# Tuning an antibody against nicotinamide-nucleotide adenylyltransferase

A phenylalanine sits on a helix of nicotinamide-nucleotide adenylyltransferase, an enzyme of NAD biosynthesis, in a hydrophobic patch bordered by charged and polar residues. The antibody variable fragment followed here is modelled against that patch. All structures and binding effects described are computed, and none has been measured.

Target sequence: MRIGILIGRFQPLHKGHVEAIAFSLQYSDKLFIVIGSSEKNNQKRNPFTFEERKNMFKLAINFRSMNDKAIKIVPITDAKDHLEWVKSINNTIGDYNVIFTNDELTEKLFKKQNVEVINVPLLDREELSGTEVRKRLELDKDWQDLVMPIVAEYLVKINASDRIKSII

Starting antibody: VH: QVQLQQSGSEMARPGASVKLPCKASGDDFTKGFLHWVKQRHGHGPEWIGNIFIELDMVNYAEKFKNKVTLTVDRSSRTVYMHLSRLTSEDSAVYYCTRWGGDYEGGYWGQGTSLTVSS VL: DILMTQTPLSLPVSLGDQASISCRSSQNLRLAFGIYFIEWYLQRPGQSPKLLIYKASNRFSGVPDRFSGSGSGTDFTLKISRVEAEDLGIYYCFQRYYISFTFGGGTKLEIK

Predicted complex (target, then binder):
């Protein structure tokens, strides 16, 4: 049985992340979505709570008719160093075989753990980042195109643009 | 086995309101979307709106957002569609249907036939 | 709203014929990796719509292999390789990519 992990902050979930889940499920029987910095919210770089990010995933997974029984969403808090961070992931998830990532530091850390690393195919790439989504949300301009429509409706429901504008 | 139970027919007078039930059985009630579809006799279906039950998140087509309200009663596993200020144009069959997760839009109620007449 | 235009409005056939029904969207509905959230439904008189095809080309459980869906961009097609009597009725395409979701106007498949 192949157990994969996909790690990110997902602040917020964008179209690139959704495609990463779809890709990862082709190469794993079960997938853990690891939401990092899970304790952080109401910050310019971390505007959304863990629960709000989890809800974005639930909406996207169900909208795309993905196998939600194969997916588990878990929080990971920040750690004081990379060793403690990897230990926290291992303690939370237990055994896993593969990590899906394009982040070089993450690749390095998990190759040392004897875990297979698979790079995720990139989409229409430079504008599909959490940073660009948050920038456009702050301007309240052209951000809907970067997220799934159902996630866009949720972001409106939680007043995402106004929230980001109000953060000092 | 997923089943969506609707009332067979309803009658109402112009200007009144009606509350149409869709009771779900055979699955995890809170998972996925439940949709409502209107179909007037001799016409194609129209999407009215949906609810993502777990989050109580509703979406409406613009045409229906001042006509329709969707609510959920979790204890009875029932979604209600409230129609207000009824006119003869509201006479139609109203379907509920489930999709999301494993459903793919393959599960439909039998429909409720609403007749609005004086 | 996304307009879904079906052609033809009526398609008379003989049993055993191949049938082809077109659906055109007013916007490109492409997701990454060529995925399209287009569905095809068959509605017989007095019945609810029945799902035939989802994600443009996938047959729903229990749907005979004589039904096939294809297309990309704005243009989608439902084909029936050999029409049987049970296939008669009205066919609708449906997009569920953008809220509000929209149906096509329908194509009536009927005997000549």
């Amino acid at each position: 049985m192949r157990i994969g992990i996909l790690i990110g902050r997902f602040q917020p979930l964008h179209k690139g992340h959704v495609e990463a889940i779809a890709f990862s499920l082709q190469y794993s029987d079960k997938l853990f979505i690891v939401i990092g910095s899970s304790e952080k919210n109401n910050q310019k770089r971390n505007p959304f709570t863990f629960e709000e990010r989890k809800n974005m995933f639930k909406l996207a997974i169900n909208f795309r008719s993905m196998n939600d029984k194969a997916i588990k969403i878990v929080p990971i808090t920040d750690a004081k160093d990379h060793l403690e961070w990897v230990k926290s992931i291992n303690n939370t998830i237990g055994d896993y075989n593969v990590i899906f990532t394009n982040d070089e530091l993450t690749e390095k850390l998990f190759k040392k753990q004897n875990v297979e690393v698979i790079n995720v195919p990139l989409l229409d790439r430079e504008e599909l980042s959490g940073t660009e989504v948050r920038k456009r949300l702050e301007l309240d301009k052209d951000w809907q195109d970067l997220v799934m429509p159902i996630v866009a409706e949720y972001l409106v429901k939680i007043n995402a643009s106004d929230r980001i504008k109000s953060i000092i | 086995q997923v089943q969506l139970q609707q009332s067979g027919s309803e009658m109402a007078r112009p200007g009144a309101s009606v509350k149409l039930p869709c009771k779900a059985s055979g699955d995890d009630f809170t998972k996925g979307f439940l949709h409502w579809v209107k179909q007037r006799h001799g016409h194609g279906p129209e999407w009215i709106g949906n609810i993502f039950i777990e989050l109580d998140m509703v979406n409406y087509a613009e045409k229906f957002k001042n006509k329709v309200t969707l609510t959920v009663d979790r204890s009875s596993r029932t979604v209600y569609m409230h129609l207000s200020r009824l006119t003869s144009e509201d006479s139609a069959v109203y379907y509920c249907t489930r999709w999301g997760g494993d459903y793919e839009g393959g599960y439909w109620g039998q429909g409720t036939s609403l007749t609005v007449s004086s | 709203d996304i307009l879904m235009t079906q052609t033809p409005l009526s398609l008379p056939v003989s049993l055993g014929d191949q049938a082809s029904i077109s659906c055109r969207s007013s916007q490109n509905l492409r997701l990454a990796f060529g995925i399209y959230f287009i569905e095809w439904y068959l509605q017989r008189p007095g019945q609810s719509p029945k799902l035939l095809i989802y994600k443009a080309s996938n047959r729903f459980s229990g749907v005979p292999d004589r039904f096939s869906g294809s297309g990309s961009g704005t243009d989608f097609t439902l084909k029936i390789s050999r029409v049987e009597a049970e296939d008669l009725g009205i066919y609708y395409c449906f997009q569920r990519y953008y809220i509000s979701f929209t149906f096509g106007g329908g194509t009536k498949l009927e005997i000549k």

Residues are numbered sequentially along each chain, without an antibody numbering scheme. At the start, that phenylalanine, target Phe63, meets heavy-chain Phe33 and light-chain Phe101, while the heavy-chain CDR-H2 loop lies across target Lys58 and Leu59. Each design is built on the running best, initially the starting antibody, and compared with it.

1. What happens with glutamate in place of heavy-chain Leu55, which rests against target Asn55 and Leu59, and histidine in place of light-chain Ala32, which touches target Glu19? The design is expected to be a much weaker binder and is dropped. It cannot be placed reliably on the target. A charge beside target Leu59 may be costly, or the histidine may be too bulky, but the two effects cannot be separated.

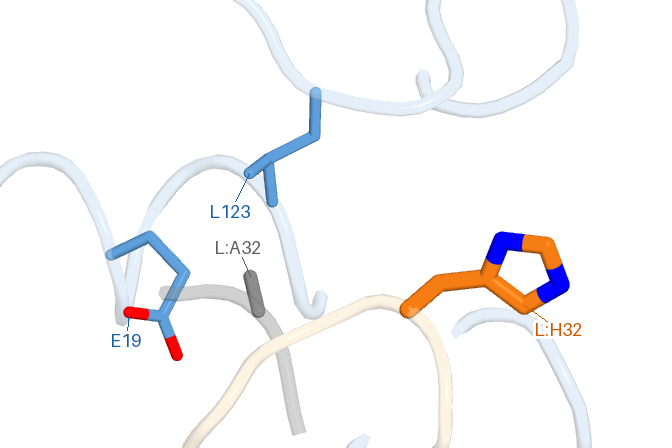
Histidine (orange) in place of light-chain Ala32 (gray), overlaid on the earlier pose beside target Glu19 and Leu123 (blue). Only one of the repeated predictions is pictured each time, with dashes for its possible hydrogen bonds; only those that persist from model to model count as bonds in the text.

2. What about tyrosine in place of heavy-chain Trp99, a CDR-H3 residue with no lasting target contact? The predicted effect is about neutral, so tryptophan stays. Tyrosine makes no consistent contact either, although light-chain Phe33 now reaches target Ala22. The position appears to accept either aromatic ring.

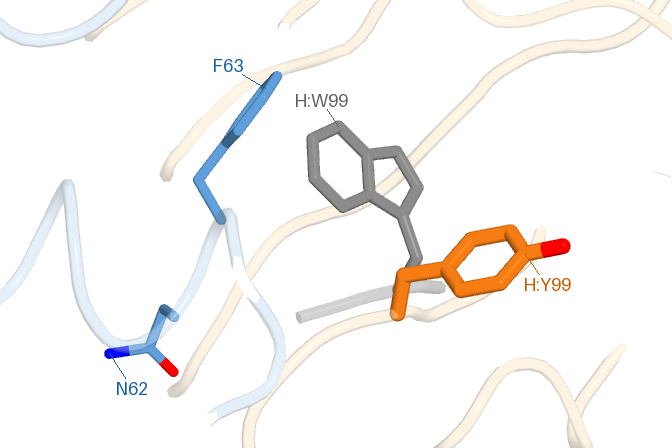
Tyrosine in place of heavy-chain Trp99, with target Asn62 and Phe63.

3. Heavy-chain Phe52 lies against target Lys58, Leu59 and Asn62, and the backbone of heavy-chain Gly101 hydrogen-bonds to that asparagine. What do serine in place of Phe52 and arginine in place of Gly101 do? The pair is predicted to destabilize the complex greatly and is discarded. No dependable binding arrangement emerges. Serine probably leaves a gap where the ring was, and arginine may crowd CDR-H3.

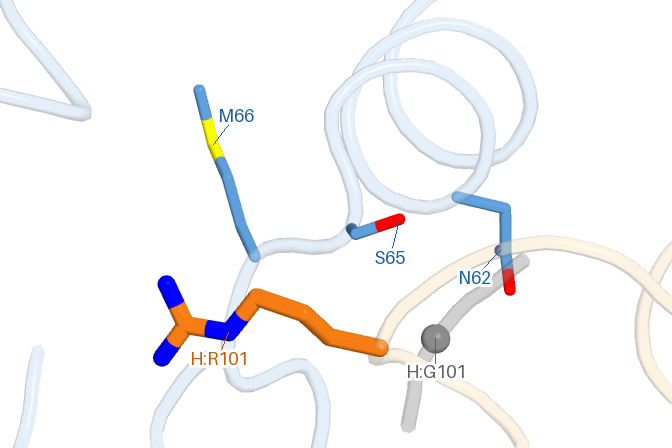
Arginine in place of heavy-chain Gly101, overlaid on the earlier pose with target Asn62, Ser65 and Met66.

4. How does tryptophan fare in place of light-chain Tyr97, a CDR-L3 residue that does not consistently touch the target? The predicted effect is positive, and this design becomes the running best. Tryptophan has no regular partner on the target either, so the contacts do not explain the gain.

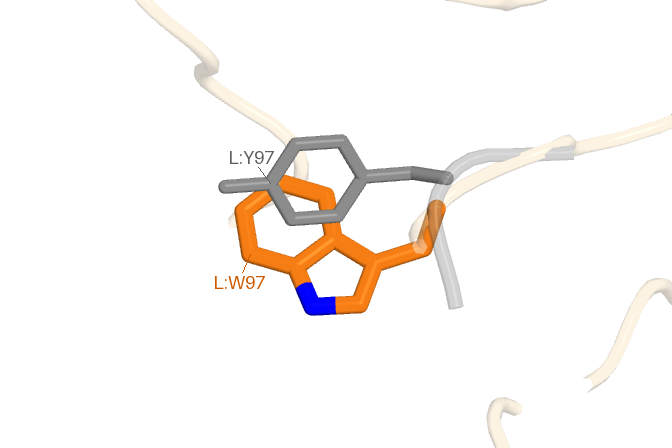
Tryptophan in place of light-chain Tyr97, with no target residue close enough to show.

5. Light-chain Phe101, also in CDR-L3, sits against target Phe63. What comes of asparagine in its place? A much weaker binder is expected, and phenylalanine stays. The variant's position on the target is uncertain. A small polar amide probably cannot replace the hydrophobic contact between two aromatic rings.

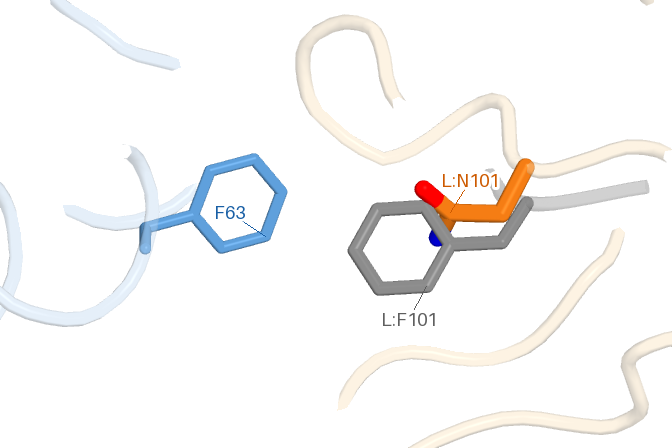
Asparagine in place of light-chain Phe101, with target Phe63.

6. What follows from alanine in place of heavy-chain Gly32, which grazes target Asn62, and glycine in place of heavy-chain Asn59, which has no regular target contact? The predicted effect is negative, and neither is kept. Alanine still only brushes target Asn62, and glycine finds no partner. Heavy-chain Lys31 and Phe33 gain backbone hydrogen bonds to target Asn62, but heavy-chain Phe52 loses contact with target Lys58, and heavy-chain Leu55 loses a backbone hydrogen bond to target Lys157. Removing one glycine and adding another may shift how the loops sit.

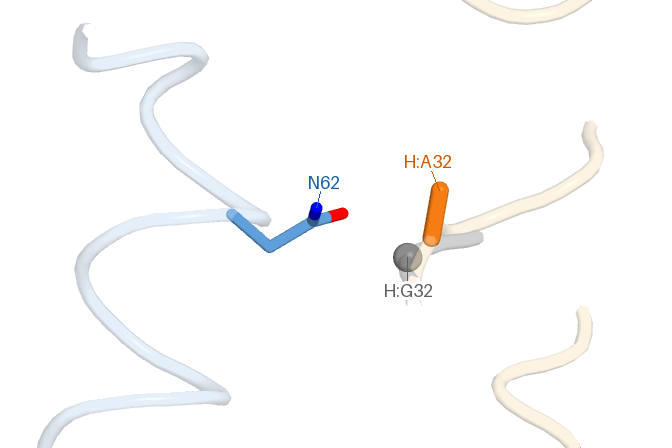
Alanine in place of heavy-chain Gly32, with target Asn62.

7. What if tyrosine goes in place of both heavy-chain Phe52, which meets target Lys58, Leu59 and Asn62, and heavy-chain Trp99, which has no lasting contact? The combination is predicted to destabilize the complex, leaving the running best unchanged. Heavy-chain Tyr52 keeps target Leu59 and Asn62 but loses Lys58, while heavy-chain Gly101 gains a backbone hydrogen bond to target Asn62. Heavy-chain Tyr99, again without a partner, is about neutral in design 2, so the likelier cause is a poor fit of the added hydroxyl at position 52.

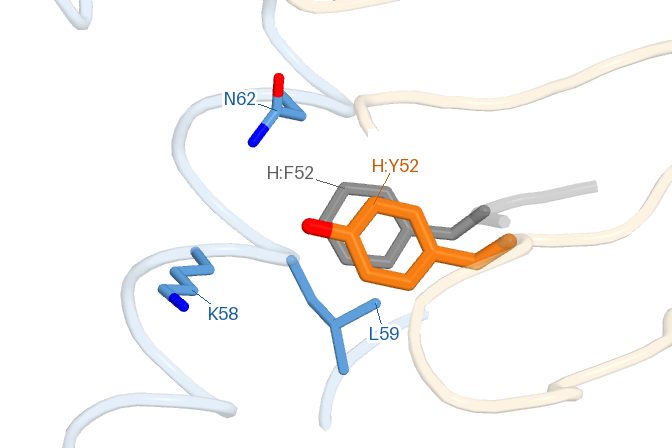
Tyrosine in place of heavy-chain Phe52, with target Lys58, Leu59 and Asn62.

8. In the running best, light-chain Tyr98 only skims target Phe63. What does methionine do in its place? The predicted effect is strongly negative, so tyrosine remains. Methionine makes faint contacts with target Lys15, Phe63, Arg64 and Pro149. These do little to explain so large a loss, though the ring may help shape CDR-L3.

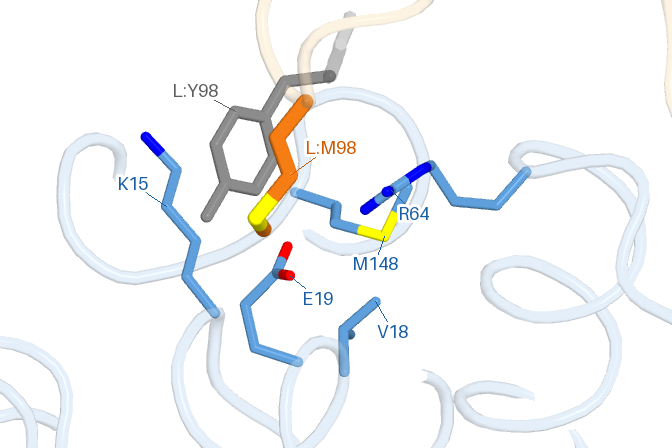
Methionine in place of light-chain Tyr98, with target Lys15, Val18, Glu19, Arg64 and Met148.

9. Heavy-chain Phe33 nestles against target Asn62, Phe63 and Ile150, and heavy-chain Glu104 forms a salt bridge with target Lys69. How do tryptophan in place of Phe33 and aspartate in place of Glu104 fare? This design is expected to be a far weaker binder and is set aside. Its modelled placement is too uncertain to give contacts. The larger ring may not fit, the shorter acid may not reach the lysine, or both.

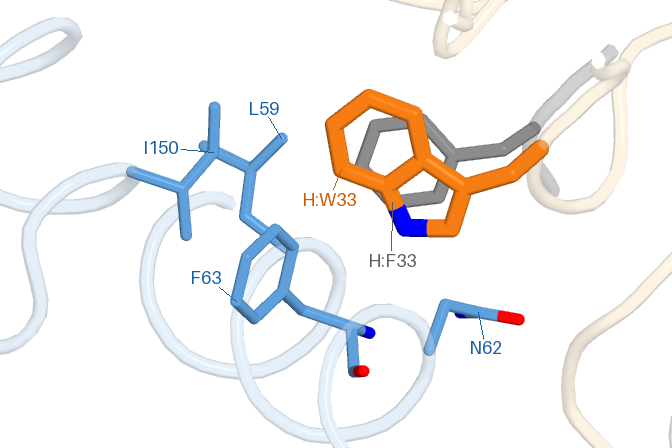
Tryptophan in place of heavy-chain Phe33, with target Leu59, Asn62, Phe63 and Ile150.

10. What is the effect of arginine in place of heavy-chain Asn59, a CDR-H2 residue without a consistent target partner? The substitution is predicted to stabilize the complex and joins light-chain Trp97 in the running best. Arginine lies along target Phe63, Ile150 and Glu153 and forms a salt bridge with the glutamate, while light-chain Ile99 loses contact with target Phe63. Its length probably lets it cross the hydrophobic patch and reach the acid at the edge.

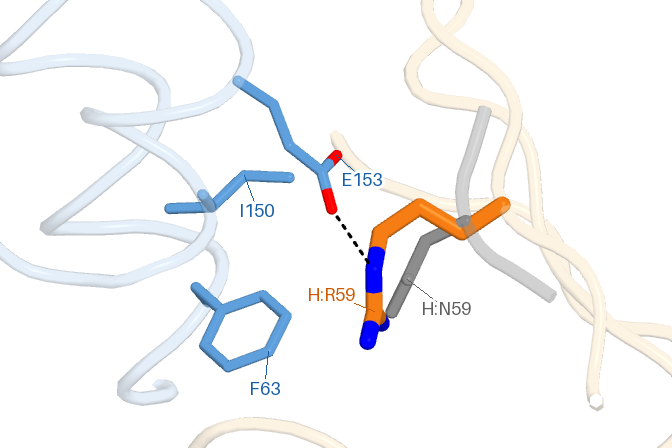
Arginine in place of heavy-chain Asn59, with target Phe63, Ile150 and Glu153.

11. Heavy-chain Phe52 still covers target Lys58, Leu59 and Asn62, while heavy-chain Gly101 now just brushes target Ser65, Met66 and Asp68. What about serine in place of Phe52 with proline in place of Gly101? The predicted effect is strongly negative, and both are dropped. The antibody again lacks a reliable position on the target. Losing the ring is the common thread with design 3, but both designs also replace the glycine, whose flexibility may matter.

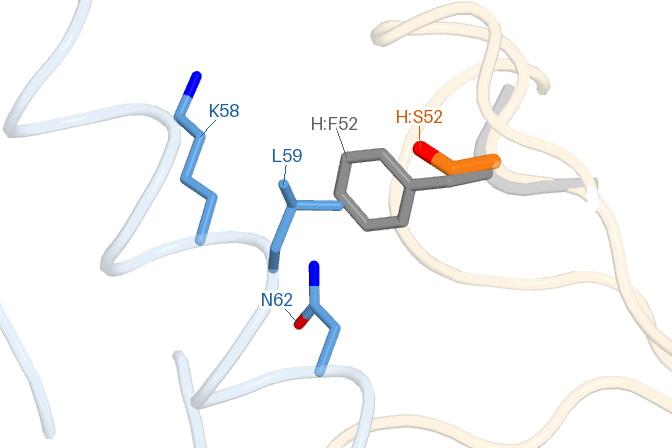
Serine in place of heavy-chain Phe52, with target Lys58, Leu59 and Asn62.

12. Heavy-chain Arg59 touches target Phe63 and Ile150 and pairs with target Glu153, while light-chain Phe37 leans on target Arg64. What results from histidine in place of Arg59 and tyrosine in place of Phe37? The design is expected to be a stronger binder, and both are carried forward. Histidine hydrogen-bonds to target Glu153, and tyrosine stays against target Arg64. Light-chain Arg96 and Trp97 gain backbone hydrogen bonds to target Arg64, and heavy-chain Tyr103 meets target Ser65, although light-chain Tyr98 loses target Met148. A closer fit around this target loop may explain the gain, which cannot be assigned to either substitution alone.

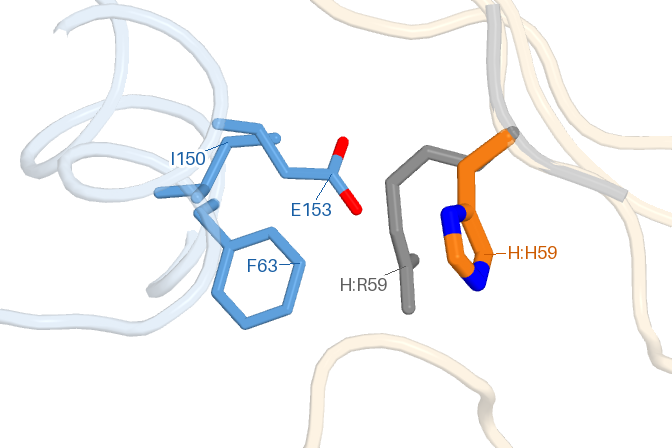
Histidine in place of heavy-chain Arg59, with target Phe63, Ile150 and Glu153.

13. Heavy-chain Gly100 grazes target Ser65, and light-chain Ile99 now fits against target Phe63, Pro149, Ile150 and Glu153. What happens with histidine in place of Gly100 and arginine in place of Ile99? Together they are predicted to destabilize the complex severely, so the running best stands. Histidine still only grazes target Ser65, and arginine keeps only target Pro149. Heavy-chain Asp102 gains a hydrogen bond to target Asn67, but light-chain Trp97 loses its bond to target Arg64. Arginine probably fills isoleucine's hydrophobic niche poorly, though histidine may contribute.

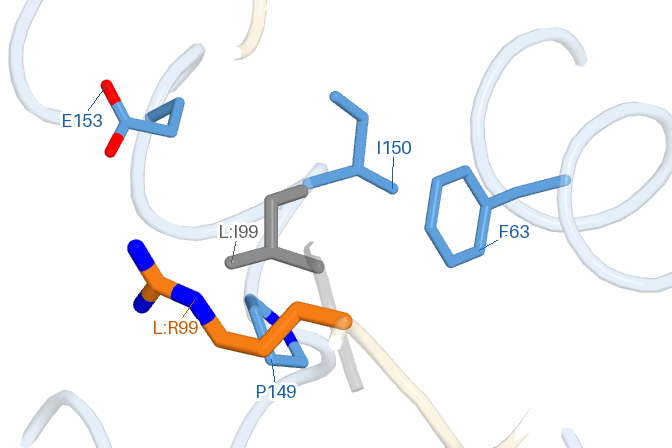
Arginine in place of light-chain Ile99, with target Phe63, Pro149, Ile150 and Glu153.

14. How does leucine do in place of light-chain Ile99, which touches target Phe63, Pro149, Ile150 and Glu153? A weaker binder is expected, and isoleucine stays. Leucine holds no lasting contact, light-chain Arg96 and Trp97 lose their backbone hydrogen bonds to target Arg64, and heavy-chain Glu54 no longer nestles against target Lys58. Since the two side chains are isomers, branching seems to matter here as well as hydrophobicity.

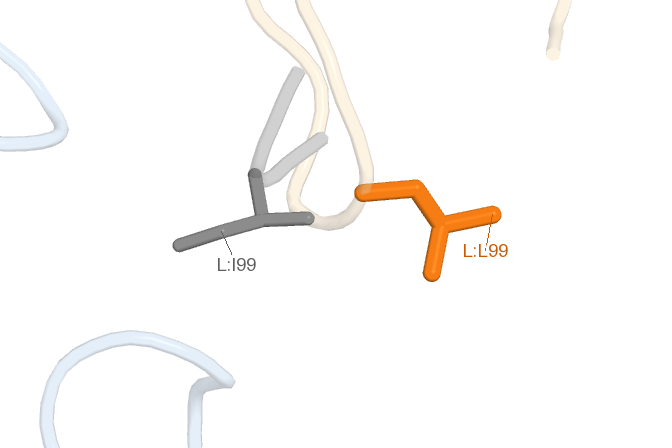
Leucine in place of light-chain Ile99, with no target residue close enough to show.

The overall best is design 12, which is expected to be a much stronger binder than the starting antibody. It carries heavy-chain His59 and light-chain Tyr37 and Trp97.

Final antibody: VH: QVQLQQSGSEMARPGASVKLPCKASGDDFTKGFLHWVKQRHGHGPEWIGNIFIELDMVHYAEKFKNKVTLTVDRSSRTVYMHLSRLTSEDSAVYYCTRWGGDYEGGYWGQGTSLTVSS VL: DILMTQTPLSLPVSLGDQASISCRSSQNLRLAFGIYYIEWYLQRPGQSPKLLIYKASNRFSGVPDRFSGSGSGTDFTLKISRVEAEDLGIYYCFQRWYISFTFGGGTKLEIK

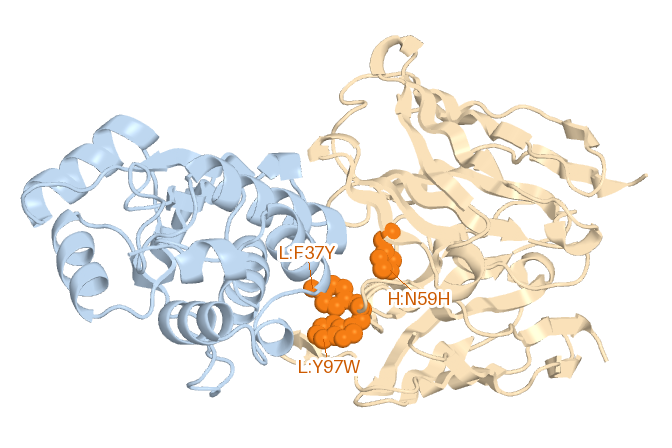
The final complex, with the target in pale blue, the antibody in pale orange and the side chains that differ from the start as orange spheres.

The predictions favor closely fitted hydrophobic side chains around target Phe63, Leu59 and Ile150: phenylalanine at light-chain 101, isoleucine at light-chain 99 and, judging from paired substitutions, phenylalanine at heavy-chain 33 and 52 and leucine at heavy-chain 55. At the rim, they favor a side chain at heavy-chain 59 that can bond to target Glu153, either arginine or, alongside light-chain Tyr37, histidine. The best model also has light-chain backbone hydrogen bonds to target Arg64, and salt bridges from heavy-chain Lys31 and Glu54 to target Asp68 and Lys58, respectively. Tryptophan at light-chain 97 and tyrosine at light-chain 98 are preferred for less obvious reasons.

The predictions argue against polar or charged replacements for the hydrophobic core and, less certainly, against replacing heavy-chain Gly100 or Gly101. Within that core, even an added hydroxyl or a shifted methyl group appears to carry a cost.